# Changes to a nanobody against Enterovibrio cytochrome C

The target is cytochrome C from Enterovibrio.

Target sequence: MIKTTSFVSLSVAALLSVSAATASDFSSQVDARQSSFLSMADNLRQMKKLEDGSDSDWEQIKTLALENAKIMSELPVMFPEGSAQGSKSKDAVWSKWDKFESGLVSLGGEFDVMALAADEQNAKALKSAMKTADRSCKSCHRAFRAKW

Starting nanobody, numbered sequentially along the chain: QVQLVESGGGLVQAGGSLRLSCAASGRISRFLIMGWFRQAPGKEREFVAAIFYSGVLTYYADSVKGRFTISRDNAKNTVYLQMNSLKPEDTAVYYCAASDKAPSTSLEYFEPDYWGQGTQVTVSS

Predicted structure:
């Protein structure tokens, strides 16, 4: 006896596979960069709180600064061309890519400065680097983030 | 006083490899940026590579990209230059260099405050 319903089952499975593939365009890259910026901001906020702390806080400040340097180095691959859809990123990110990437690299360099300052227990250098990082964050938002 | 001491130079045939080391010591031995410059006879000293304290931010001259790798070991206050696929035009005195602060103009510019004595690298054809 021939089962005629077998072809219908295969067609439904194929359709489900296609639907699953289309749900993963750039949403994972958009989520990754948003998470990365939140982690960087949280780490910077923690470092500022610890700046007023004891000598034991210097090692934690160094750890958080090194984490942020790594986060900044990984960010450029999370901005593929065409991923502005469904995000707060302006099209200027990609039309002025060299300036945008340079800004991310420069901010990563400030976290390197913070890590060395913490290793040397140099509160003045640490505070100065934090102030420079804050200015870089504001400048980058004005240039590359959609107004809200 | 600050000392940067290079080692690992020598004579190698084209296509070969060398690894340069530079150990920092003295009053200041931890640097934000460490790197390498080189000077061939009759030419200006030129930038080769630089690496920041974290080790994740690096810069290379176009002439060495893909062939040279810079790294650092902060526990030893040492920077390394792994030089692969060496060419006769890589022949130069290689200088270790360091800075304890970011450049005033751009992070792509390495503005050294401290220099080593140099080590000769000779690549024969």
């Amino acid at each position: 006896m021939i089962k005629t319903t077998s072809f219908v089952s295969l067609s439904v499975a194929a359709l489900l596979s296609v639907s699953a593939a289309t749900a993963s365009d750039f949403s994972s890259q958009v989520d990754a960069r948003q998470s990365s910026f939140l982690s960087m901001a949280d780490n910077l906020r923690q470092m500022k709180k610890l700046e007023d702390g004891s000598d034991s806080d210097w090692e934690q400040i160094k750890t958080l600064a090194l984490e942020n340097a790594k986060i900044m180095s990984e960010l450029p691959v999370m901005f593929p061309e065409g991923s502005a859809q469904g995000s707060k990123s302006k099209d200027a990110v990609w039309s002025k890519w060299d300036k945008f990437e340079s800004g991310l690299v420069s901010l990563g360099g400030e976290f390197d400065v913070m890590a060395l300052a913490a290793d040397e227990q140099n509160a003045k250098a640490l505070k100065s680097a934090m102030k420079t990082a804050d200015r870089s964050c504001k400048s980058c938002h004005r240039a590359f983030r959609a107004k809200w | 006083q600050v000392q940067l001491v290079e080692s690992g130079g020598g004579l190698v045939q084209a296509g070969g490899s060398l690894r340069l080391s530079c150990a920092a010591s003295g009053r200041i031995s931890r640097f934000l940026i460490m790197g390498w410059f080189r000077q061939a006879p009759g030419k200006e000293r030129e930038f080769v590579a630089a690496i920041f304290y974290s080790g994740v931010l690096t810069y290379y001259a176009d002439s060495v990209k893909g062939r040279f790798t810079i790294s650092r070991d902060n526990a030893k206050n040492t920077v390394y230059l792994q030089m692969n696929s060496l060419k006769p035009e890589d022949t130069a005195v290689y200088y270790c260099a360091a800075s304890d602060k970011a450049p005033s103009t751009s992070l792509e510019y390495f503005e050294p405050d401290y220099w080593g004595q140099g080590t000769q690298v000779t690549v024969s054809s």

All structures and effects on binding described here are computed estimates, and none has been tested experimentally.

## Arginine 30 to glycine

Following the change of arginine 30 to glycine, the complex shows improved predicted binding. In CDR1, the binder's first recognition loop, Arg30 forms a salt bridge with target Asp119, whereas glycine only grazes target Leu116. Binder Ser29, however, gains a hydrogen bond to target Glu120. Glycine may let the loop settle in a way that outweighs the lost charge pair. This mutant becomes the parent, the design on which further changes are made.

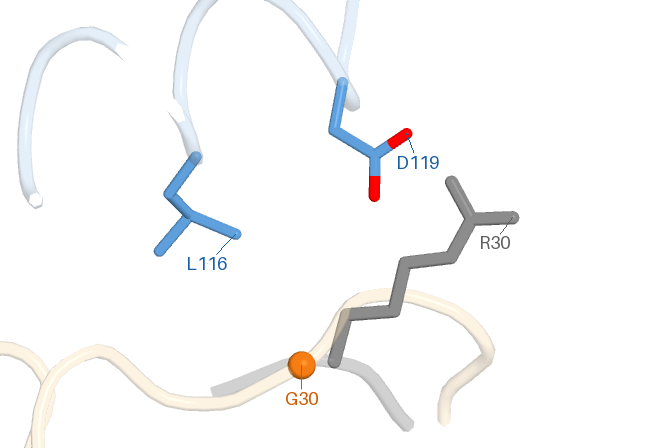
Arginine 30 to glycine near target Leu116 and Asp119, with the old side chain gray, the new one orange and target residues blue. Only one of the repeated predictions is pictured each time, with dashes for its possible hydrogen bonds; a bond that most other predictions lack is treated as absent in the text.

## Phenylalanine 52 to arginine, alanine 102 to proline, threonine 105 to asparagine

The binder bearing phenylalanine 52 to arginine, alanine 102 to proline and threonine 105 to asparagine is predicted to underperform the parent. In CDR2, Arg52 trades packing against target Gly109 and Asp112 for a salt bridge to Asp112. In CDR3, position 102 remains peripheral and position 105 loses its backbone hydrogen bond to target Ser102. The binder shifts, and the new salt bridge apparently cannot cover the combined cost. The parent stays.

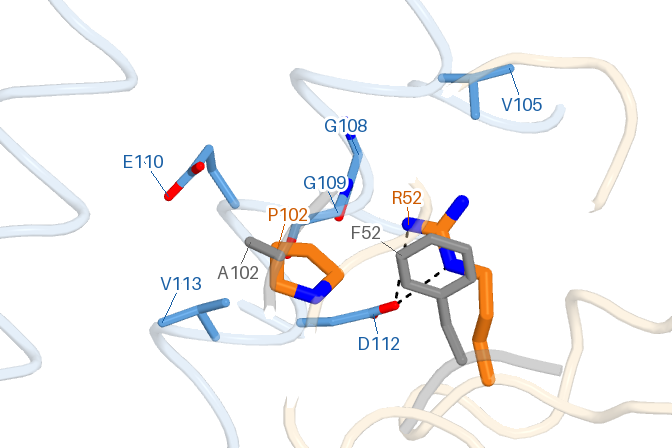
Phenylalanine 52 to arginine and alanine 102 to proline, near target Gly109, Asp112 and Val113.

## Serine 54 to aspartate

Changing serine 54 to aspartate in the binder is expected to lower affinity sharply. Ser54, in CDR2, hydrogen-bonds to target Asp112. Aspartate keeps a backbone bond but puts a negative charge beside that carboxylate, so repulsion is the likely problem. The binder moves, losing backbone bonds from its Tyr53 and Thr105, and the change is dropped.

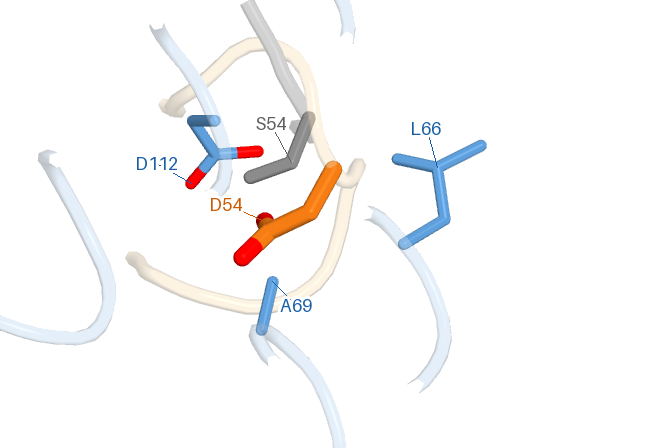
Serine 54 to aspartate, with target Leu66, Ala69 and Asp112.

## Tyrosine 53 to tryptophan

Once tyrosine 53 is changed to tryptophan, the nanobody is modeled as a much weaker binder. Tyr53, in CDR2, lies against target Leu66, Asp112, Ala115 and Leu116 and hydrogen-bonds to target Asp119. The mutant cannot be placed reliably, so its contacts are unknown. Tryptophan is larger and lacks the hydroxyl, which may make it a poor fit. Tyrosine stays.

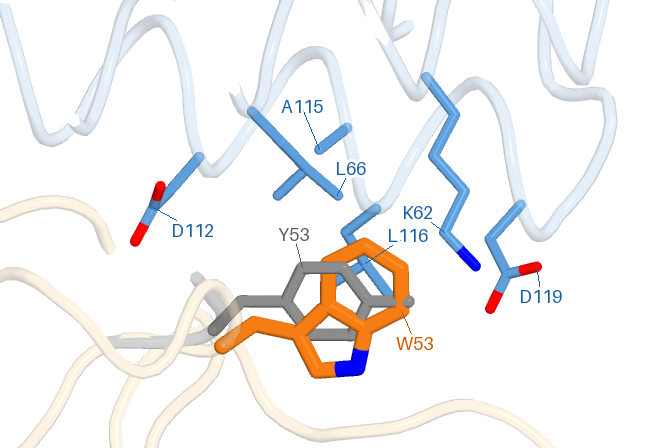
Tyrosine 53 to tryptophan, overlaid on the parent's pose near target Leu66, Leu116 and Asp119.

## Valine 56 to glycine

Following the change of valine 56 to glycine, predicted binding is greatly impaired. Val56, in CDR2, rests against target Ala69, Lys70 and Ser73, while glycine only brushes Ser73 as the binder shifts. Removing the side chain probably sacrifices packing and loosens the loop, despite a new hydrogen bond from binder Tyr53 to target Lys62. The parent is retained.

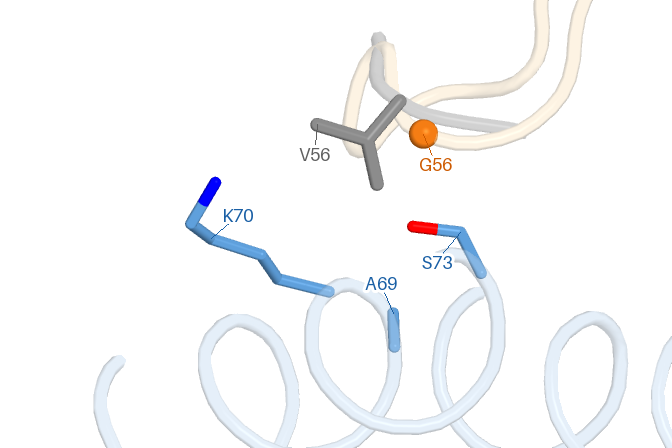
Valine 56 to glycine, with target Ala69, Lys70 and Ser73.

## Phenylalanine 52 to tyrosine, tyrosine 53 to histidine

The binder bearing phenylalanine 52 to tyrosine and tyrosine 53 to histidine is predicted to fall far below the parent. The original rings cover target residues including Gly109, Asp112 and Leu116, but the mutant has no dependable placement and is discarded. Histidine may be too short to reach target Asp119, although the two changes cannot be judged separately.

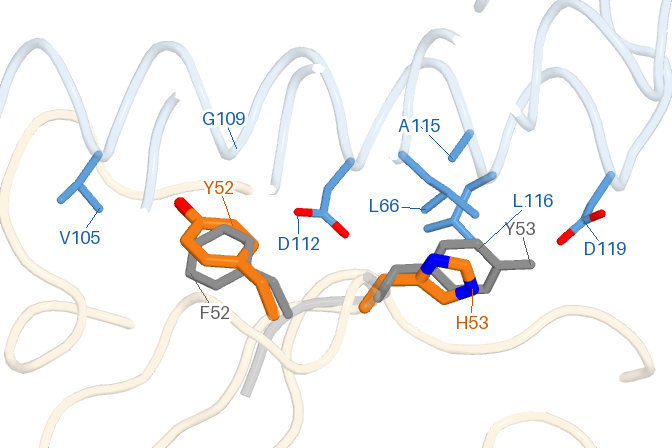
Phenylalanine 52 to tyrosine and tyrosine 53 to histidine, near target Gly109, Asp112 and Asp119.

## Phenylalanine 52 to asparagine, serine 54 to threonine, lysine 101 to arginine

Changing phenylalanine 52 to asparagine, serine 54 to threonine and lysine 101 to arginine is expected to raise affinity. Asn52 hydrogen-bonds to target Asp112, which phenylalanine could only lean against. Thr54 keeps a hydrogen bond to the same aspartate and, with its extra methyl group, adds packing against target Leu66 and Ala69. Position 101, in CDR3, makes no lasting contact either way.

As the binder shifts, its Leu32 reaches target Leu116, its Ala102 meets target Gly109, and its Gly30 backbone replaces Ser29 in bonding to target Glu120. Neutral hydrogen-bond donors plausibly suit the aspartate, but no single change can take the credit. All three enter the parent.

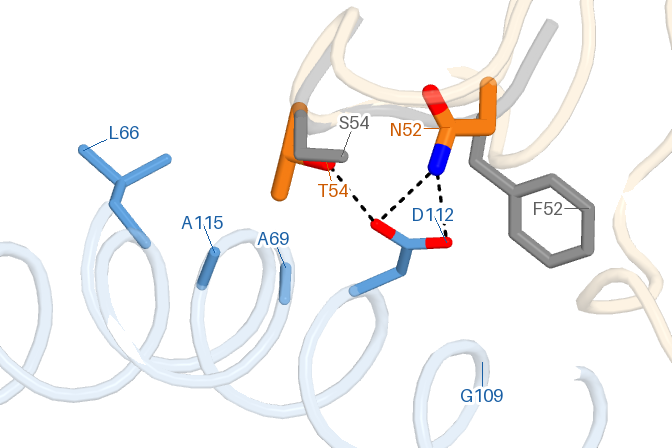
Phenylalanine 52 to asparagine and serine 54 to threonine, with target Leu66, Ala69 and Asp112.

## Tyrosine 53 to arginine

Once tyrosine 53 is changed to arginine, the nanobody is predicted to bind far more weakly. Arginine might seem a natural partner for target Asp119, yet no reliable complex emerges. Tyrosine both bonds to that aspartate and covers target Ala115 and Leu116, a nonpolar surface that probably favors a ring over a flexible, charged chain. The parent keeps Tyr53.

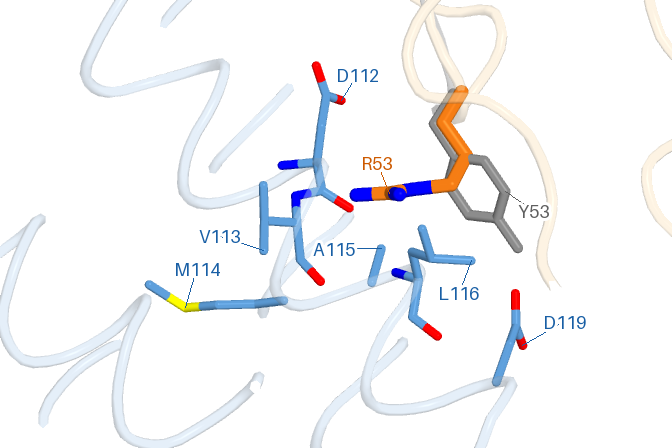
Tyrosine 53 to arginine, overlaid on the parent's pose near target Ala115, Leu116 and Asp119.

## Alanine 102 to serine, serine 104 to proline

Following the changes of alanine 102 to serine and serine 104 to proline, computed binding is severely impaired. Position 102 loses its packing against target Gly109, and position 104 loses its faint contacts around target Val105. Proline restricts the backbone and may distort CDR3, though the more polar Ser102 could also contribute. Neither change is kept.

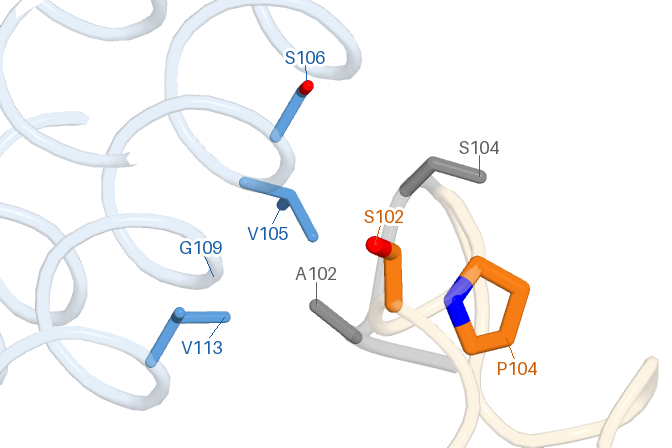
Alanine 102 to serine and serine 104 to proline, near target Val105, Ser106 and Gly109.

## Serine 29 to leucine, leucine 32 to glycine, serine 104 to arginine

The binder bearing serine 29 to leucine, leucine 32 to glycine and serine 104 to arginine is predicted to do much worse than the parent. Both serines hardly reach the target, whereas Leu32, in CDR1, sits against target Asp112, Val113 and Leu116. Its removal is therefore the leading suspect, but the mutant's placement is too uncertain to check this. The parent stands.

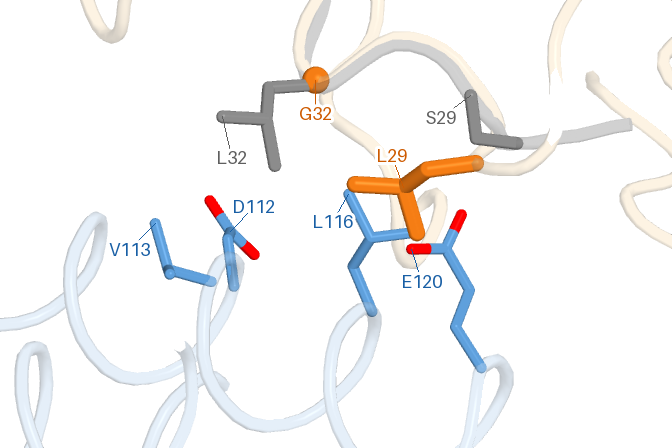
Serine 29 to leucine and leucine 32 to glycine, overlaid on the parent's pose near target Val113, Leu116 and Glu120.

## Leucine 32 to glycine, serine 104 to threonine

Changing leucine 32 to glycine and serine 104 to threonine is expected to lower affinity greatly. Thr104 gains packing against target Gly109, but Gly32 retains only a glancing contact with target Leu116, and the binder shifts. Both mutants lacking Leu32 fare badly, which suggests that its hydrophobic bulk matters, although neither isolates it. These changes are dropped.

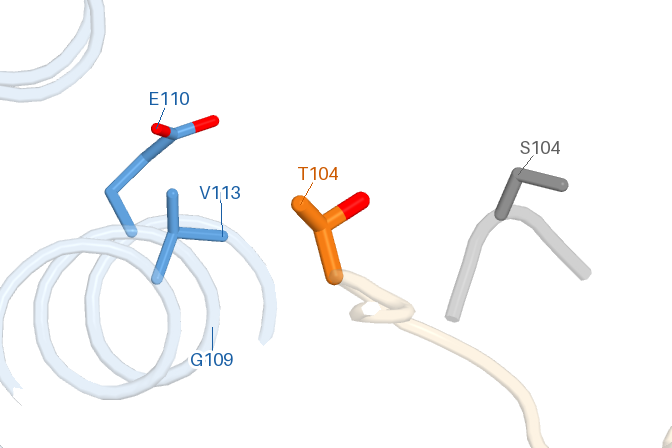
Serine 104 to threonine, with the parent overlaid on the mutant's pose near target Gly109, Glu110 and Val113.

## Valine 56 to serine, threonine 105 to alanine

Once valine 56 is changed to serine and threonine 105 to alanine, the nanobody is modeled as a tighter binder. Ser56 gives up valine's packing against target Lys70 but keeps target Ala69 and adds a backbone hydrogen bond to target Ser73. Binder Thr54 also gains a backbone bond to target Asp112, while position 105 remains marginal. Serine may let CDR2 settle while preserving packing that glycine cannot, though Ala105 could contribute too. This mutant becomes the parent.

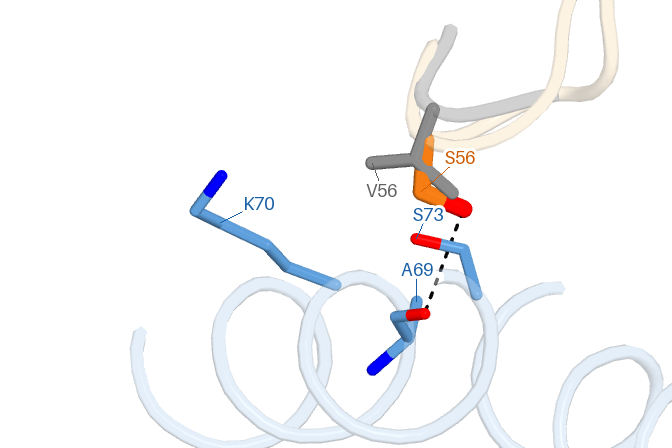
Valine 56 to serine, with target Ala69, Lys70 and Ser73.

## Leucine 32 to phenylalanine, serine 56 to tyrosine, leucine 57 to lysine

Following the changes of leucine 32 to phenylalanine, serine 56 to tyrosine and leucine 57 to lysine, predicted binding falls steeply. In the parent, Leu32 covers target Val113 and Leu116, while Ser56 and Leu57 meet target Ser73. The larger rings may crowd these sites, but without a trustworthy structure the cause is unresolved. The parent stays.

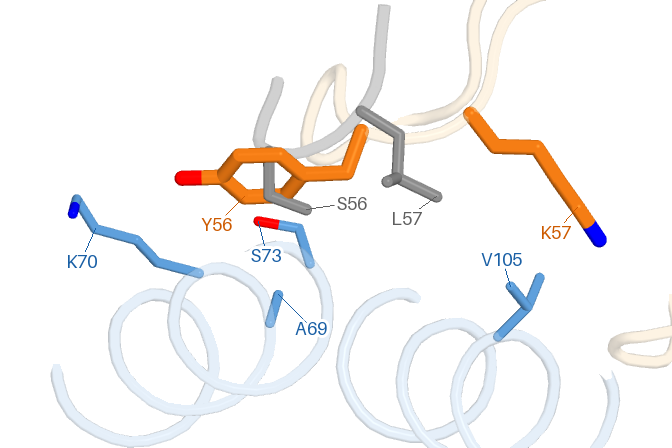
Serine 56 to tyrosine and leucine 57 to lysine, near target Ala69, Lys70, Ser73 and Val105.

## Threonine 54 to serine, serine 56 to glycine, proline 103 to serine

The binder bearing threonine 54 to serine, serine 56 to glycine and proline 103 to serine is predicted to underperform the parent by a wide margin. Positions 54 and 56 keep their hydrogen bonds but lose their packing, including that against target Ala69. In CDR3, position 103 loses its light contacts, and binder Ala102 leaves target Gly109 as the complex rearranges. Lost packing or looser loops could each be responsible. The mutant is set aside.

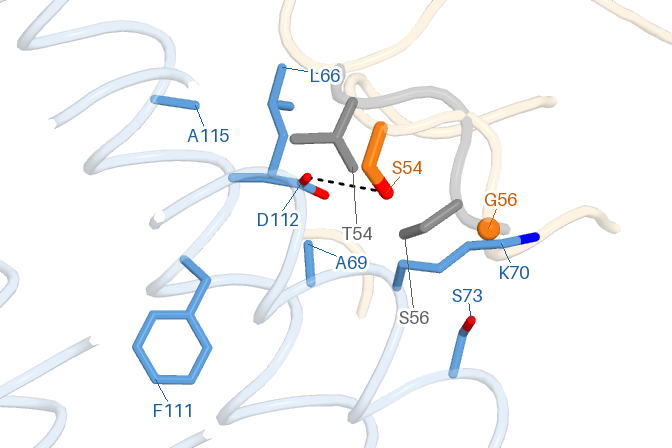
Threonine 54 to serine and serine 56 to glycine, with target Leu66, Ala69, Ser73 and Asp112.

## Leucine 57 to aspartate

Changing leucine 57 to aspartate in the binder is expected to lower affinity. Leu57, in CDR2, leans against target Ser73, whereas aspartate finds no steady partner. The shorter, charged side chain probably prefers water to this surface. Leucine is retained.

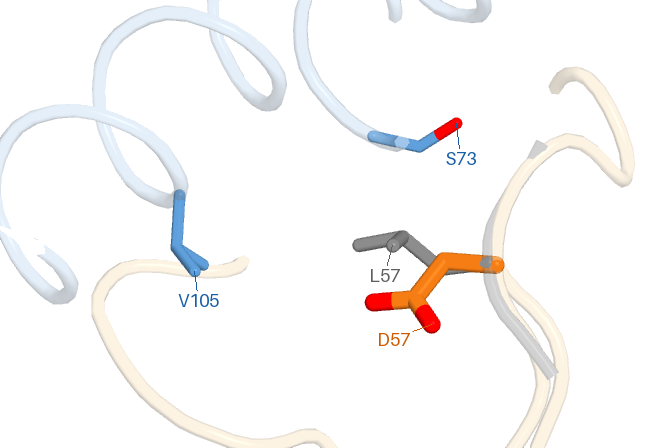
Leucine 57 to aspartate, with target Ser73 and Val105.

## Tyrosine 53 to phenylalanine

Once tyrosine 53 is changed to phenylalanine, the nanobody is modeled as a weaker binder. The ring still rests against target Asp112, Ala115 and Leu116, but the hydrogen bond to target Asp119 disappears with the hydroxyl. A new bond from binder Ser29 to target Glu120 does not compensate. The penalty is milder than with tryptophan or arginine, suggesting that ring fit and hydroxyl each contribute. Tyrosine stays.

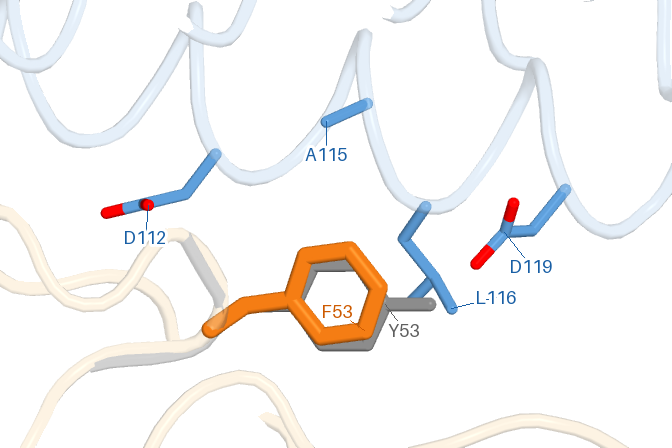
Tyrosine 53 to phenylalanine, with target Asp112, Ala115, Leu116 and Asp119.

## Proline 103 to serine

Following the change of proline 103 to serine, the complex shows greatly impaired predicted binding. Pro103 only skims target Val105, Ser106, Gly109 and Asp112, yet without it the binder cannot be placed reliably. Contacts alone do not explain this, and proline may instead hold CDR3 in shape. The same change could account for much of the earlier triple mutant's decline. The parent keeps Pro103.

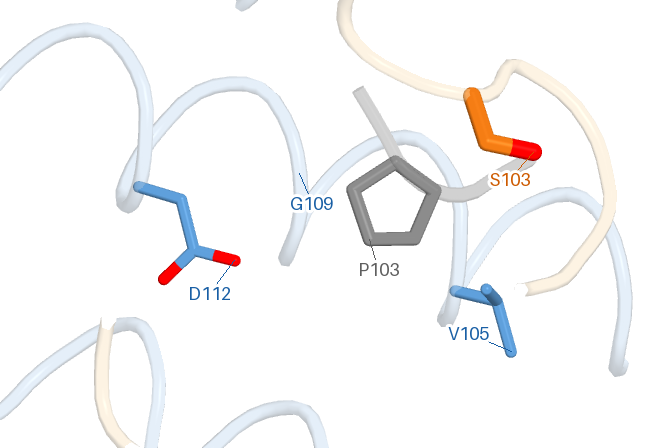
Proline 103 to serine, with target Val105, Gly109 and Asp112.

## What this target wants from a binder

The best design overall: QVQLVESGGGLVQAGGSLRLSCAASGRISGFLIMGWFRQAPGKEREFVAAINYTGSLTYYADSVKGRFTISRDNAKNTVYLQMNSLKPEDTAVYYCAASDRAPSASLEYFEPDYWGQGTQVTVSS

It carries arginine 30 to glycine, phenylalanine 52 to asparagine, serine 54 to threonine, valine 56 to serine, lysine 101 to arginine and threonine 105 to alanine. It is predicted to bind far better than the starting nanobody, with a confidently modeled interface.

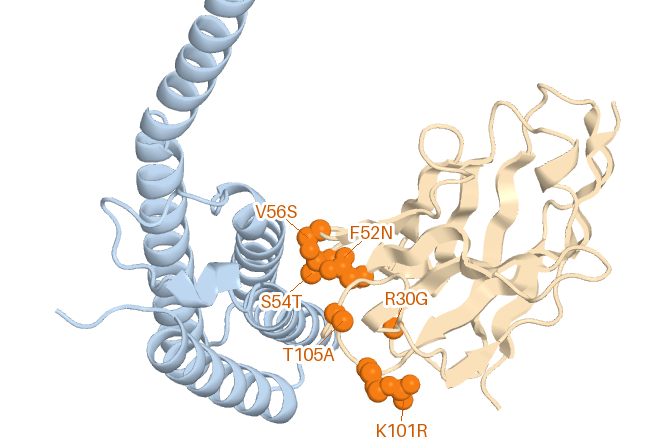
The final complex, with the target pale blue, the binder pale orange and side chains that differ from the start as orange spheres.

On this helical surface, the predictions favor an interface centered on CDR2. Small, neutral hydrogen-bond donors at binder positions 52 and 54 engage target Asp112, with threonine at 54 also reaching target Leu66 and Ala69. Position 53 favors tyrosine, whose ring covers target Ala115 and Leu116 while its hydroxyl bonds to target Asp119. Position 56 appears to need a small side chain that still touches target Ala69.

Around this core, the predictions favor leucines at binder positions 32 and 57, glycine over arginine at 30, and a CDR3 that keeps Ala102 and especially Pro103. The preferences at 32, 52 and 102, and those for Thr54 and Ser56, rest on combined changes and are less certain.

The predictions argue against aspartate at binder position 54 or 57, glycine at 56 and probably at 32, and every tested replacement for Tyr53. They also give no reason to pursue a salt bridge at the expense of close packing and loop shape.